Mutations in a nanobody designed against a Pseudonocardia DUF6194 domain-containing protein

Target, the DUF6194 domain-containing protein from Pseudonocardia: MDIASIRQHIVDTHPGTSVLEAHGDLYFVHDPARDLPPERQLPWATIVTSDAHDTASRLDRPGVFRLNLGLPKALFADLWPDDAEHDPTALDVLVPHPVYGPMHWVAVLNPDTTWPAVRDLLAHAHALAERKYANASRRRDGA

Starting nanobody (VHH), numbered sequentially rather than by an antibody scheme: QVQLQESGGGLVQPGGSLRLSCAASGTGYLPLGMGWYRQAPGKERELVASIFRKSLIKYAESVEGRFTISRDNVKNTLYLQMNSLKPEDTAMYYCRDNEDESWGQGTQVTVSS

Modelled complex:
């Protein structure tokens, strides 16, 4: 899977998703009314292409990119029930996000054979974003 | 639930600088999407700057080029570096977790000669 195909899949299959671009990176935000102010445009998935923000995955290699997504805590725990070490530089391997894993984010470089599993995880990440959006709307309405 | 505590406010002359800090506790992590807000007497609370992780940085037009938002994931602290301060920057400054919409208690910044 390349960046263009992953972007198209995310947008086509996850209603309300907007794409923000900044410095060569892609940020996927749940904004179904397309009216969120910047501070509420909270990405649920990202594609990063450089080491500008962290160097854990060695994104300085030609054609290498990292897809990142935020999961529900329980699902994250099911993926890695043991304290195994992970190689965040490995291609086509699902790992805890090397920086934001404690916040239940996961990462994969250039998903290929992992793409079917990553696709299913993207659906869970989007559903979590929808729940957070709905909860925030209730708080603003006085709930 | 994250607990947020601002510090670093004070009295400063026009043209001066201050660095605000916002320490996060309760969850062990600094929230991913955060912002600095301010409220002057008799005015609505307004966004000063927002950040997601170390990116997607946005500034209010009135502070762009003078203020810098940043975060330290080791210290779990959000910063606002304020340079070239003006009297109109006088306000109570708040940090906020933009996901769960929780607020700090605020720190006063006063710019006067």
């Amino acid at each position: 899977m390349d960046i263009a195909s992953i972007r198209q899949h995310i947008v086509d299959t996850h209603p309300g998703t907007s794409v923000l671009e900044a410095h060569g990176d892609l940020y996927f935000v749940h904004d179904p009314a397309r009216d969120l102010p910047p501070e509420r445009q909270l990405p649920w998935a990202t594609i990063v292409t450089s080491d500008a923000h962290d160097t854990a995955s060695r994104l300085d290699r030609p054609g290498v990119f990292r897809l990142n997504l935020g999961l529900p805590k329980a699902l994250f725990a099911d993926l890695w029930p043991d304290d195994a070490e992970h190689d965040p530089t490995a291609l086509d391997v699902l790992v805890p996000h090397p920086v934001y894993g404690p916040m239940h984010w996961v990462a994969v470089l250039n998903p290929d054979t992992t793409w079917p599993a990553v696709r299913d995880l993207l659906a869970h990440a989007h559903a979590l974003a929808e729940r957070k959006y709905a909860n925030a709307s209730r708080r603003r309405d006085g709930a | 639930q994250v607990q947020l505590q601002e510090s670093g406010g004070g009295l400063v002359q026009p043209g001066g600088s201050l660095r605000l800090s916002c320490a996060a506790s309760g969850t062990g992590y600094l929230p991913l999407g955060m912002g600095w807000y301010r409220q002057a007497p008799g005015k609505e609370r307004e966004l000063v700057a927002s950040i997601f992780r170390k990116s997607l940085i946005k500034y209010a037009e009135s502070v762009e080029g003078r203020f810098t938002i940043s975060r330290d994931n080791v210290k779990n602290t959000l910063y606002l570096q304020m340079n070239s301060l003006k009297p109109e920057d006088t306000a109570m400054y708040y940090c906020r977790d933009n996901e769960d919409e929780s607020w700090g208690q605020g720190t006063q910044v006063t710019v006067s000669s």

All structures and effects on binding described here are computed, and none has been measured.

Step 1. Y29F, in CDR1 of the binder, is predicted to boost binding. The tyrosine lies against target P102 and M103, and the phenylalanine keeps these contacts while also reaching target Y100. Removing the hydroxyl probably suits this largely nonpolar patch. Binder R96 also loses its close approach to the like-charged target R140, which may contribute. The Y29F design becomes the running best.

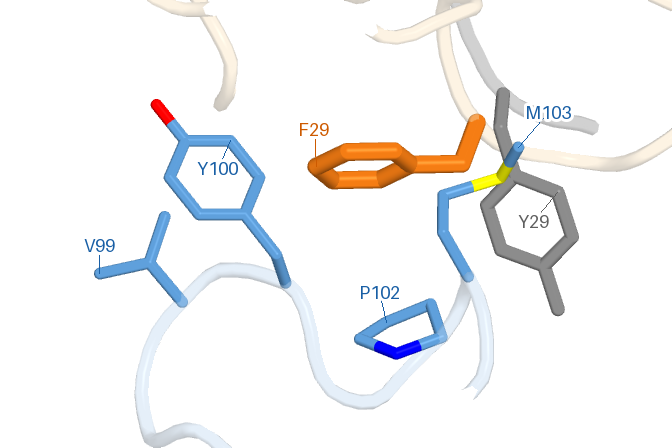
Y29F beside target V99, Y100, P102 and M103, with the old side chain in gray, the new one in orange and target residues in blue. In every panel, a dashed line is a polar contact in that particular model; the text counts only contacts that most of the models share.

Step 2. R53P, in CDR2, is predicted to diminish binding sharply. The arginine rests against the rings of target Y100 and W105, whereas the proline variant cannot be placed reliably on the target. Proline lacks arginine's reach and restricts the backbone, so it may both give up these contacts and distort the loop. The running best keeps R53.

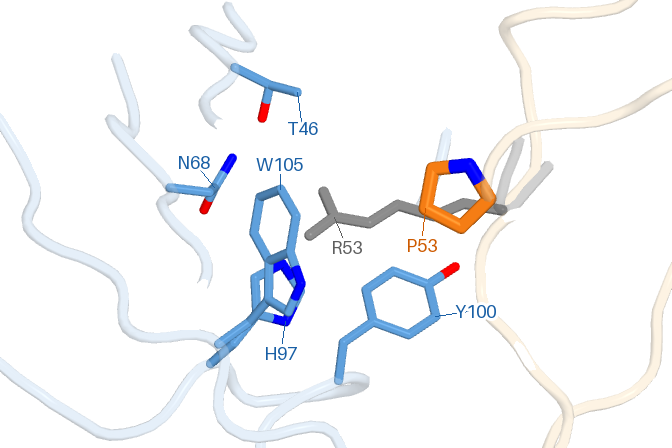
R53P with target T46, N68, H97, Y100 and W105.

Step 3. With N98Y in CDR3, predicted binding is greatly diminished. The asparagine sits against target E39, and no dependable model of the complex emerges once it is replaced. A large aromatic ring may not fit where the small amide does. The mutation is dropped.

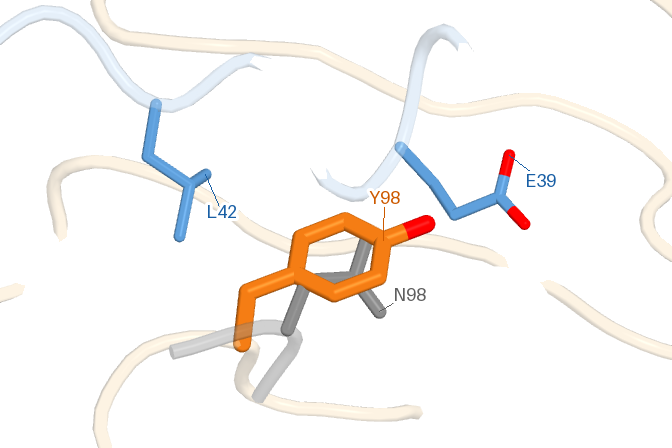
N98Y near target E39 and L42, with the variant laid onto the earlier design's pose.

Step 4. The CDR1 mutation G33Y is also predicted to diminish binding by a wide margin. Glycine only grazes target L42, and the tyrosine variant has no well-defined position on the target. The slight original contact need not mean that there is spare room: a ring here could crowd the target or the binder's own loops. G33 stays.

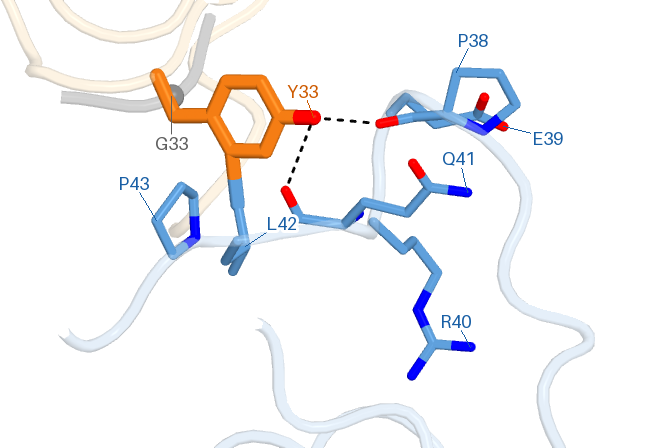
G33Y with target P38, E39, R40, Q41, L42 and P43.

Step 5. R53Y is predicted to diminish binding strongly. Unlike the arginine, the tyrosine makes no contact with target W105, although it keeps Y100, touches target H53 and hydrogen-bonds to target D54. Binder K54 gains contact with target H53, including a hydrogen bond to its backbone, and binder L47 reaches target P38. However, binder S50 leaves target E39, and binder E99 loses its backbone hydrogen bond to target R139. The rigid ring seems to shift the interface at a cost the new contacts do not repay, and it is not kept.

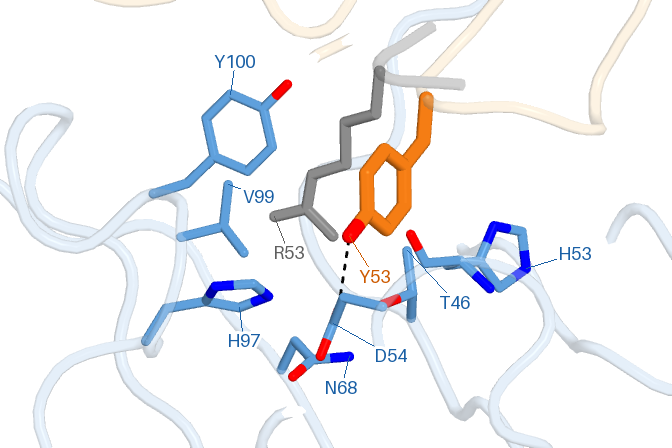
R53Y with target T46, H53, D54, N68, H97, V99 and Y100.

Step 6. For P31A, in CDR1, the prediction is of much diminished binding. The proline only brushes target M103, yet the alanine variant yields no trustworthy complex. So small a contact hardly explains the result. Proline may instead hold the loop in the shape that presents binder F29 and L32 to the target, and it remains in the running best.

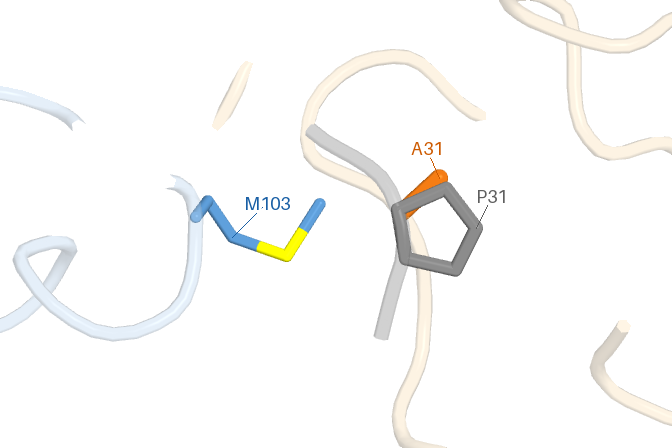
P31A beside target M103.

Step 7. L30W, at the adjacent CDR1 position, is predicted to diminish binding severely. The leucine has only marginal contact with target M103, and with tryptophan the binder's placement becomes uncertain. The bulky indole might disturb the loop rather than extend the nonpolar interface. L30 is retained.

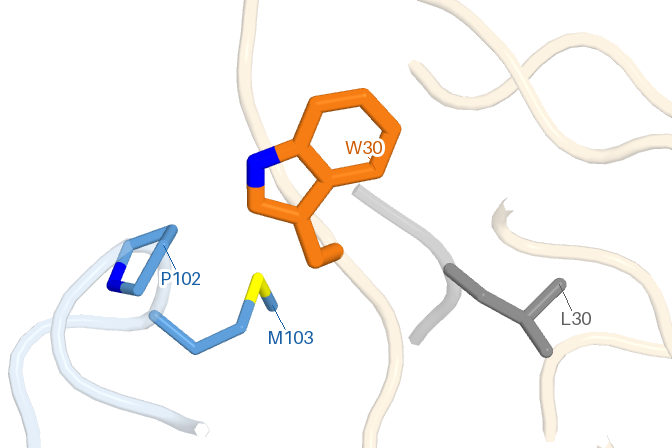
L30W near target P102 and M103, with the variant laid onto the earlier design's pose.

Step 8. Predicted binding is heavily diminished by K54M in CDR2. The lysine lightly touches target H53 and Y100, while the methionine variant gives no reliable binding geometry. The two side chains are similar in shape, which points to the lost charge as a possible cause, but the contacts offer no clear explanation. The lysine stays.

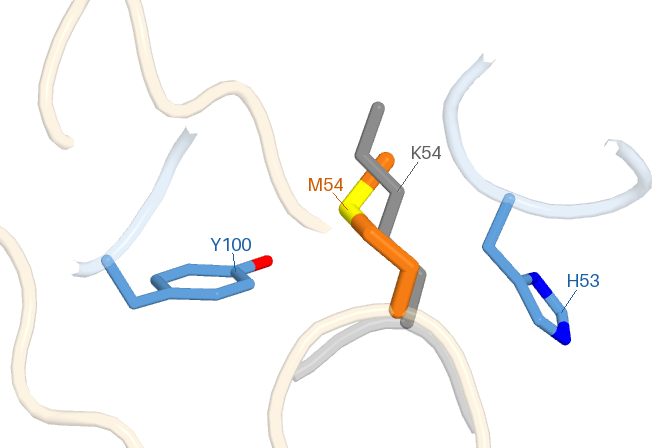
K54M with target H53 and Y100.

Step 9. S55T, in CDR2, is predicted to diminish binding greatly. Both serine and threonine hydrogen-bond to target Y27 and lie against target H53, and in the variant binder R53 adds a hydrogen bond to target T46. These contacts do not account for the outcome, although the extra methyl group could strain the loop. The running best is unchanged.

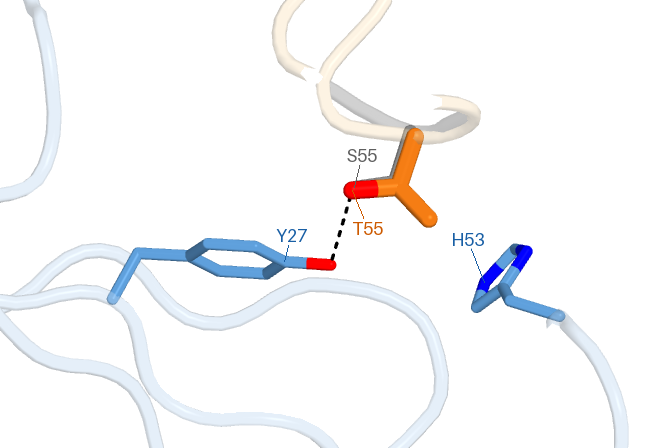
S55T with target Y27 and H53.

Step 10. The CDR2 mutation L56T is predicted to diminish binding substantially. Leucine nestles against target Y27 and P43, whereas the threonine variant cannot be docked with confidence. Threonine is shorter, more polar and branched next to the backbone, and any of these features could spoil a nonpolar contact. It is not carried forward.

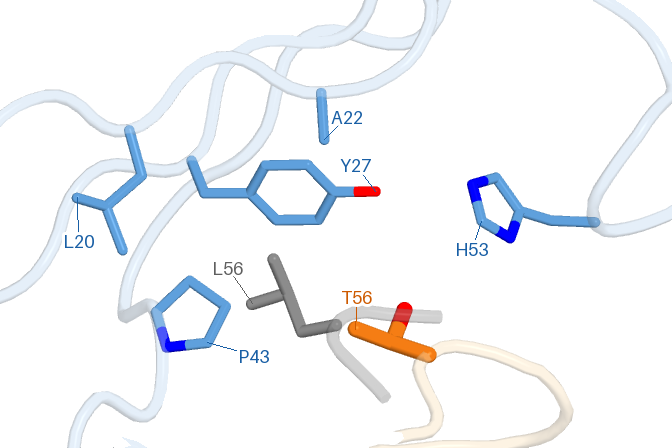
L56T with target L20, A22, Y27, P43 and H53.

Step 11. With L56V, predicted binding is again far diminished. Valine makes no consistent contact with the target, so the leucine's hold on Y27 and P43 is gone. Binder I57 now touches target P38, but binder F52 parts from target W105, binder S55 parts from target H53, and binder E99 loses its backbone hydrogen bond to target R139. Because valine is nonpolar and shares threonine's outcome, the position appears to need leucine's reach and shape. L56 stays.

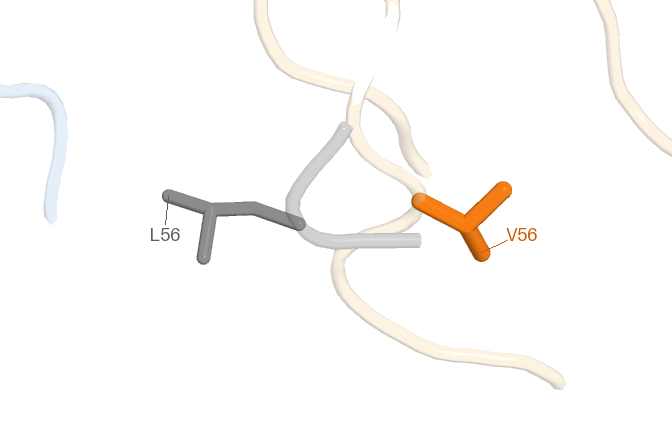
L56V, with the old binder laid onto the new pose and no target residue close enough to be drawn.

Step 12. K58L, at the end of CDR2, is predicted to diminish binding. Leucine touches target P38 just as lysine does. Elsewhere, binder R53 gains a hydrogen bond to target T46 and binder E101 a salt bridge with target R40, but binder R96 also comes close to that arginine. Repulsion there, or a poor setting for a wholly nonpolar side chain at 58, may outweigh the gains. The mutation is set aside.

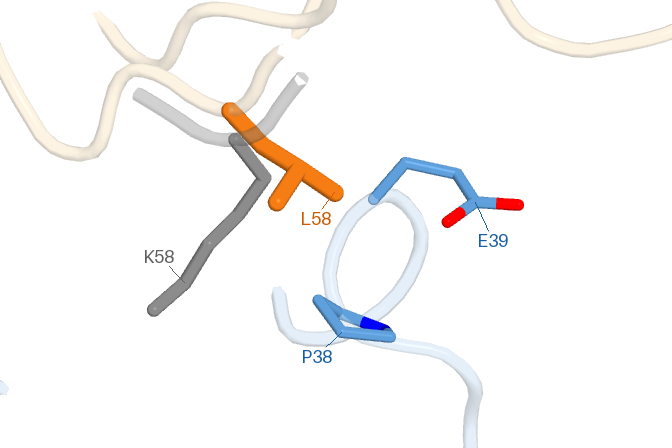
K58L with target P38 and E39.

Step 13. L32F, in CDR1, is predicted to diminish binding sharply. The leucine fits among target Y100, M103 and W105, and the phenylalanine variant has no credible modelled complex. Both residues are hydrophobic, so the larger, flatter ring is probably the wrong shape for this site. The running best keeps L32.

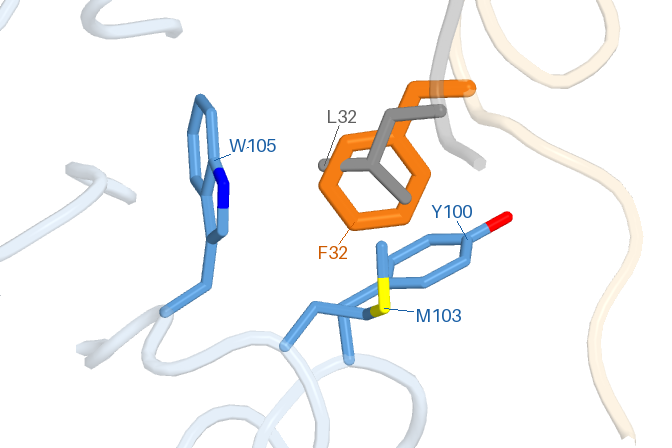
L32F with target Y100, M103 and W105.

Step 14. A charge reversal in CDR3, E101R, leaves predicted binding greatly diminished. The glutamate forms salt bridges with target R139 and R140, whereas the arginine merely lies alongside R139. Binder E99 also loses its backbone hydrogen bond to R139, while binder N98 gains a hydrogen bond to the backbone of target E39. The likely cause is that a positive charge now faces the basic end of a target helix. E101 is retained.

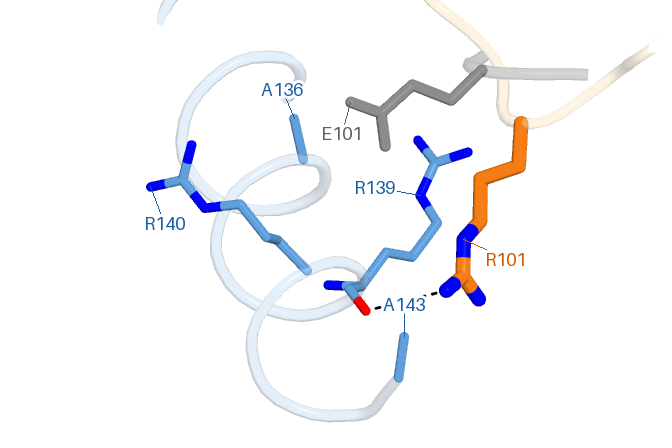
E101R with target A136, R139, R140 and A143.

Step 15. S50G, in CDR2, is predicted to diminish binding by a large amount. Serine contacts target E39, and without its side chain the arrangement of the two proteins is uncertain. Glycine may leave a gap and also loosen the backbone leading into the loop. S50 stays.

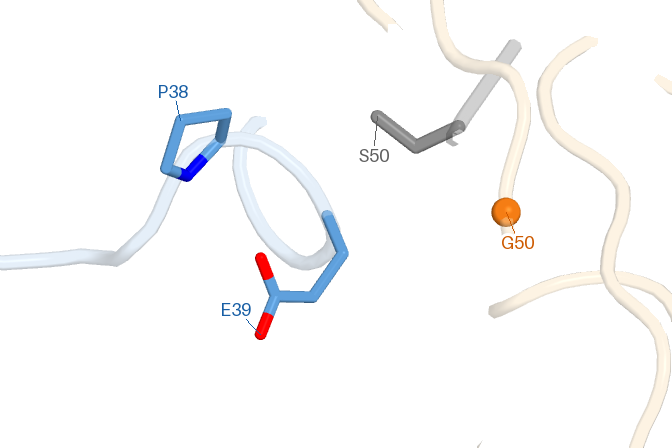
S50G with target P38 and E39.

Step 16. K58N is predicted to leave binding about the same. Asparagine keeps the lysine's contact with target P38, and no other contact changes. Taken with K58L, this suggests that the position can do without a positive charge but prefers a polar side chain. With no clear gain, the running best keeps K58.

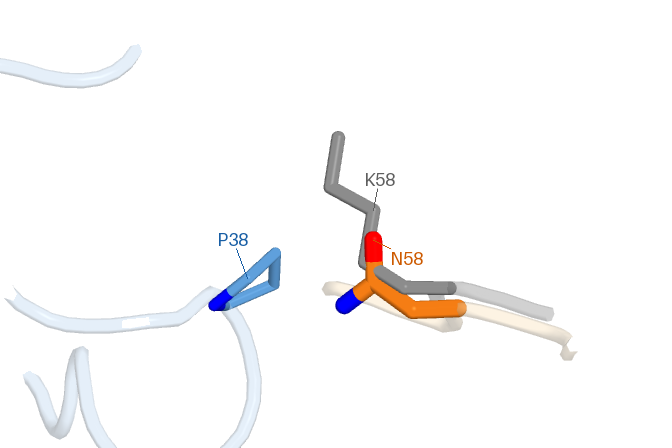
K58N beside target P38.

Step 17. R53M is predicted to boost binding. Methionine preserves the arginine's contacts with target Y100 and W105, and binder S55 goes from simply touching target H53 to hydrogen-bonding with it. Like arginine, and unlike proline or tyrosine, methionine is long and flexible. It can plausibly follow the same path along the aromatic rings without bringing a charge into the interface. R53M joins Y29F in the running best.

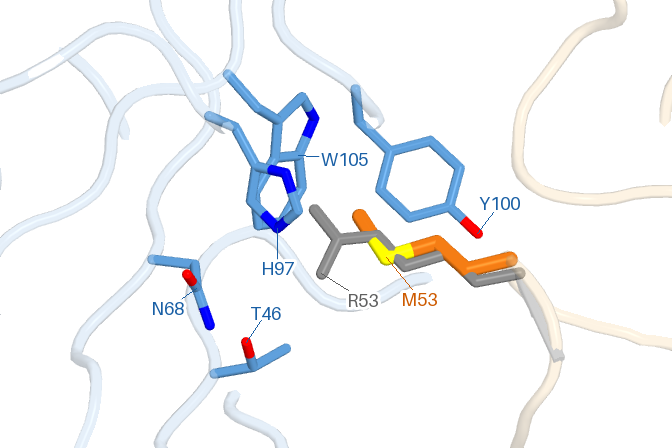
R53M with target T46, N68, H97, Y100 and W105.

The best design overall carries Y29F/R53M. Together these mutations are predicted to boost binding greatly over the starting nanobody, and the interface is modelled with confidence.

Final design: QVQLQESGGGLVQPGGSLRLSCAASGTGFLPLGMGWYRQAPGKERELVASIFMKSLIKYAESVEGRFTISRDNVKNTLYLQMNSLKPEDTAMYYCRDNEDESWGQGTQVTVSS

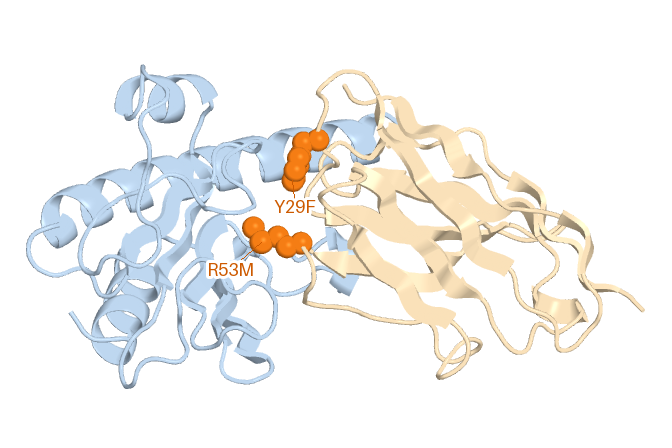
The whole final complex, with the target in pale blue, the binder in pale orange and the side chains that differ from the start as orange spheres.

The predictions favor a binder that covers the target's Y100, P102, M103 and W105 with closely fitting nonpolar side chains. These are phenylalanine at 29, leucine at 32 and a flexible methionine at 53, alongside the untested F52, which contacts target P43 and W105. Next to this patch, the models favor leucine at 56 against target L20, Y27 and P43, and serine at 55 for hydrogen bonds to target Y27 and H53.

The target's basic residues appear to call for acidic partners in CDR3. Binder E101 pairs with R139 and R140, and binder E99, also untested, pairs with K132. Near target P38 and E39, the predictions favor keeping the small binder S50 and N98, with either lysine or asparagine at 58.

In the binder, the predictions argue against added aromatic bulk at 30, 32, 33 and 98, proline or tyrosine at 53, short branched residues at 55 and 56, leucine at 58 and a positive charge at 101. They also favor leaving P31 and K54 in place, despite their modest contact with the target.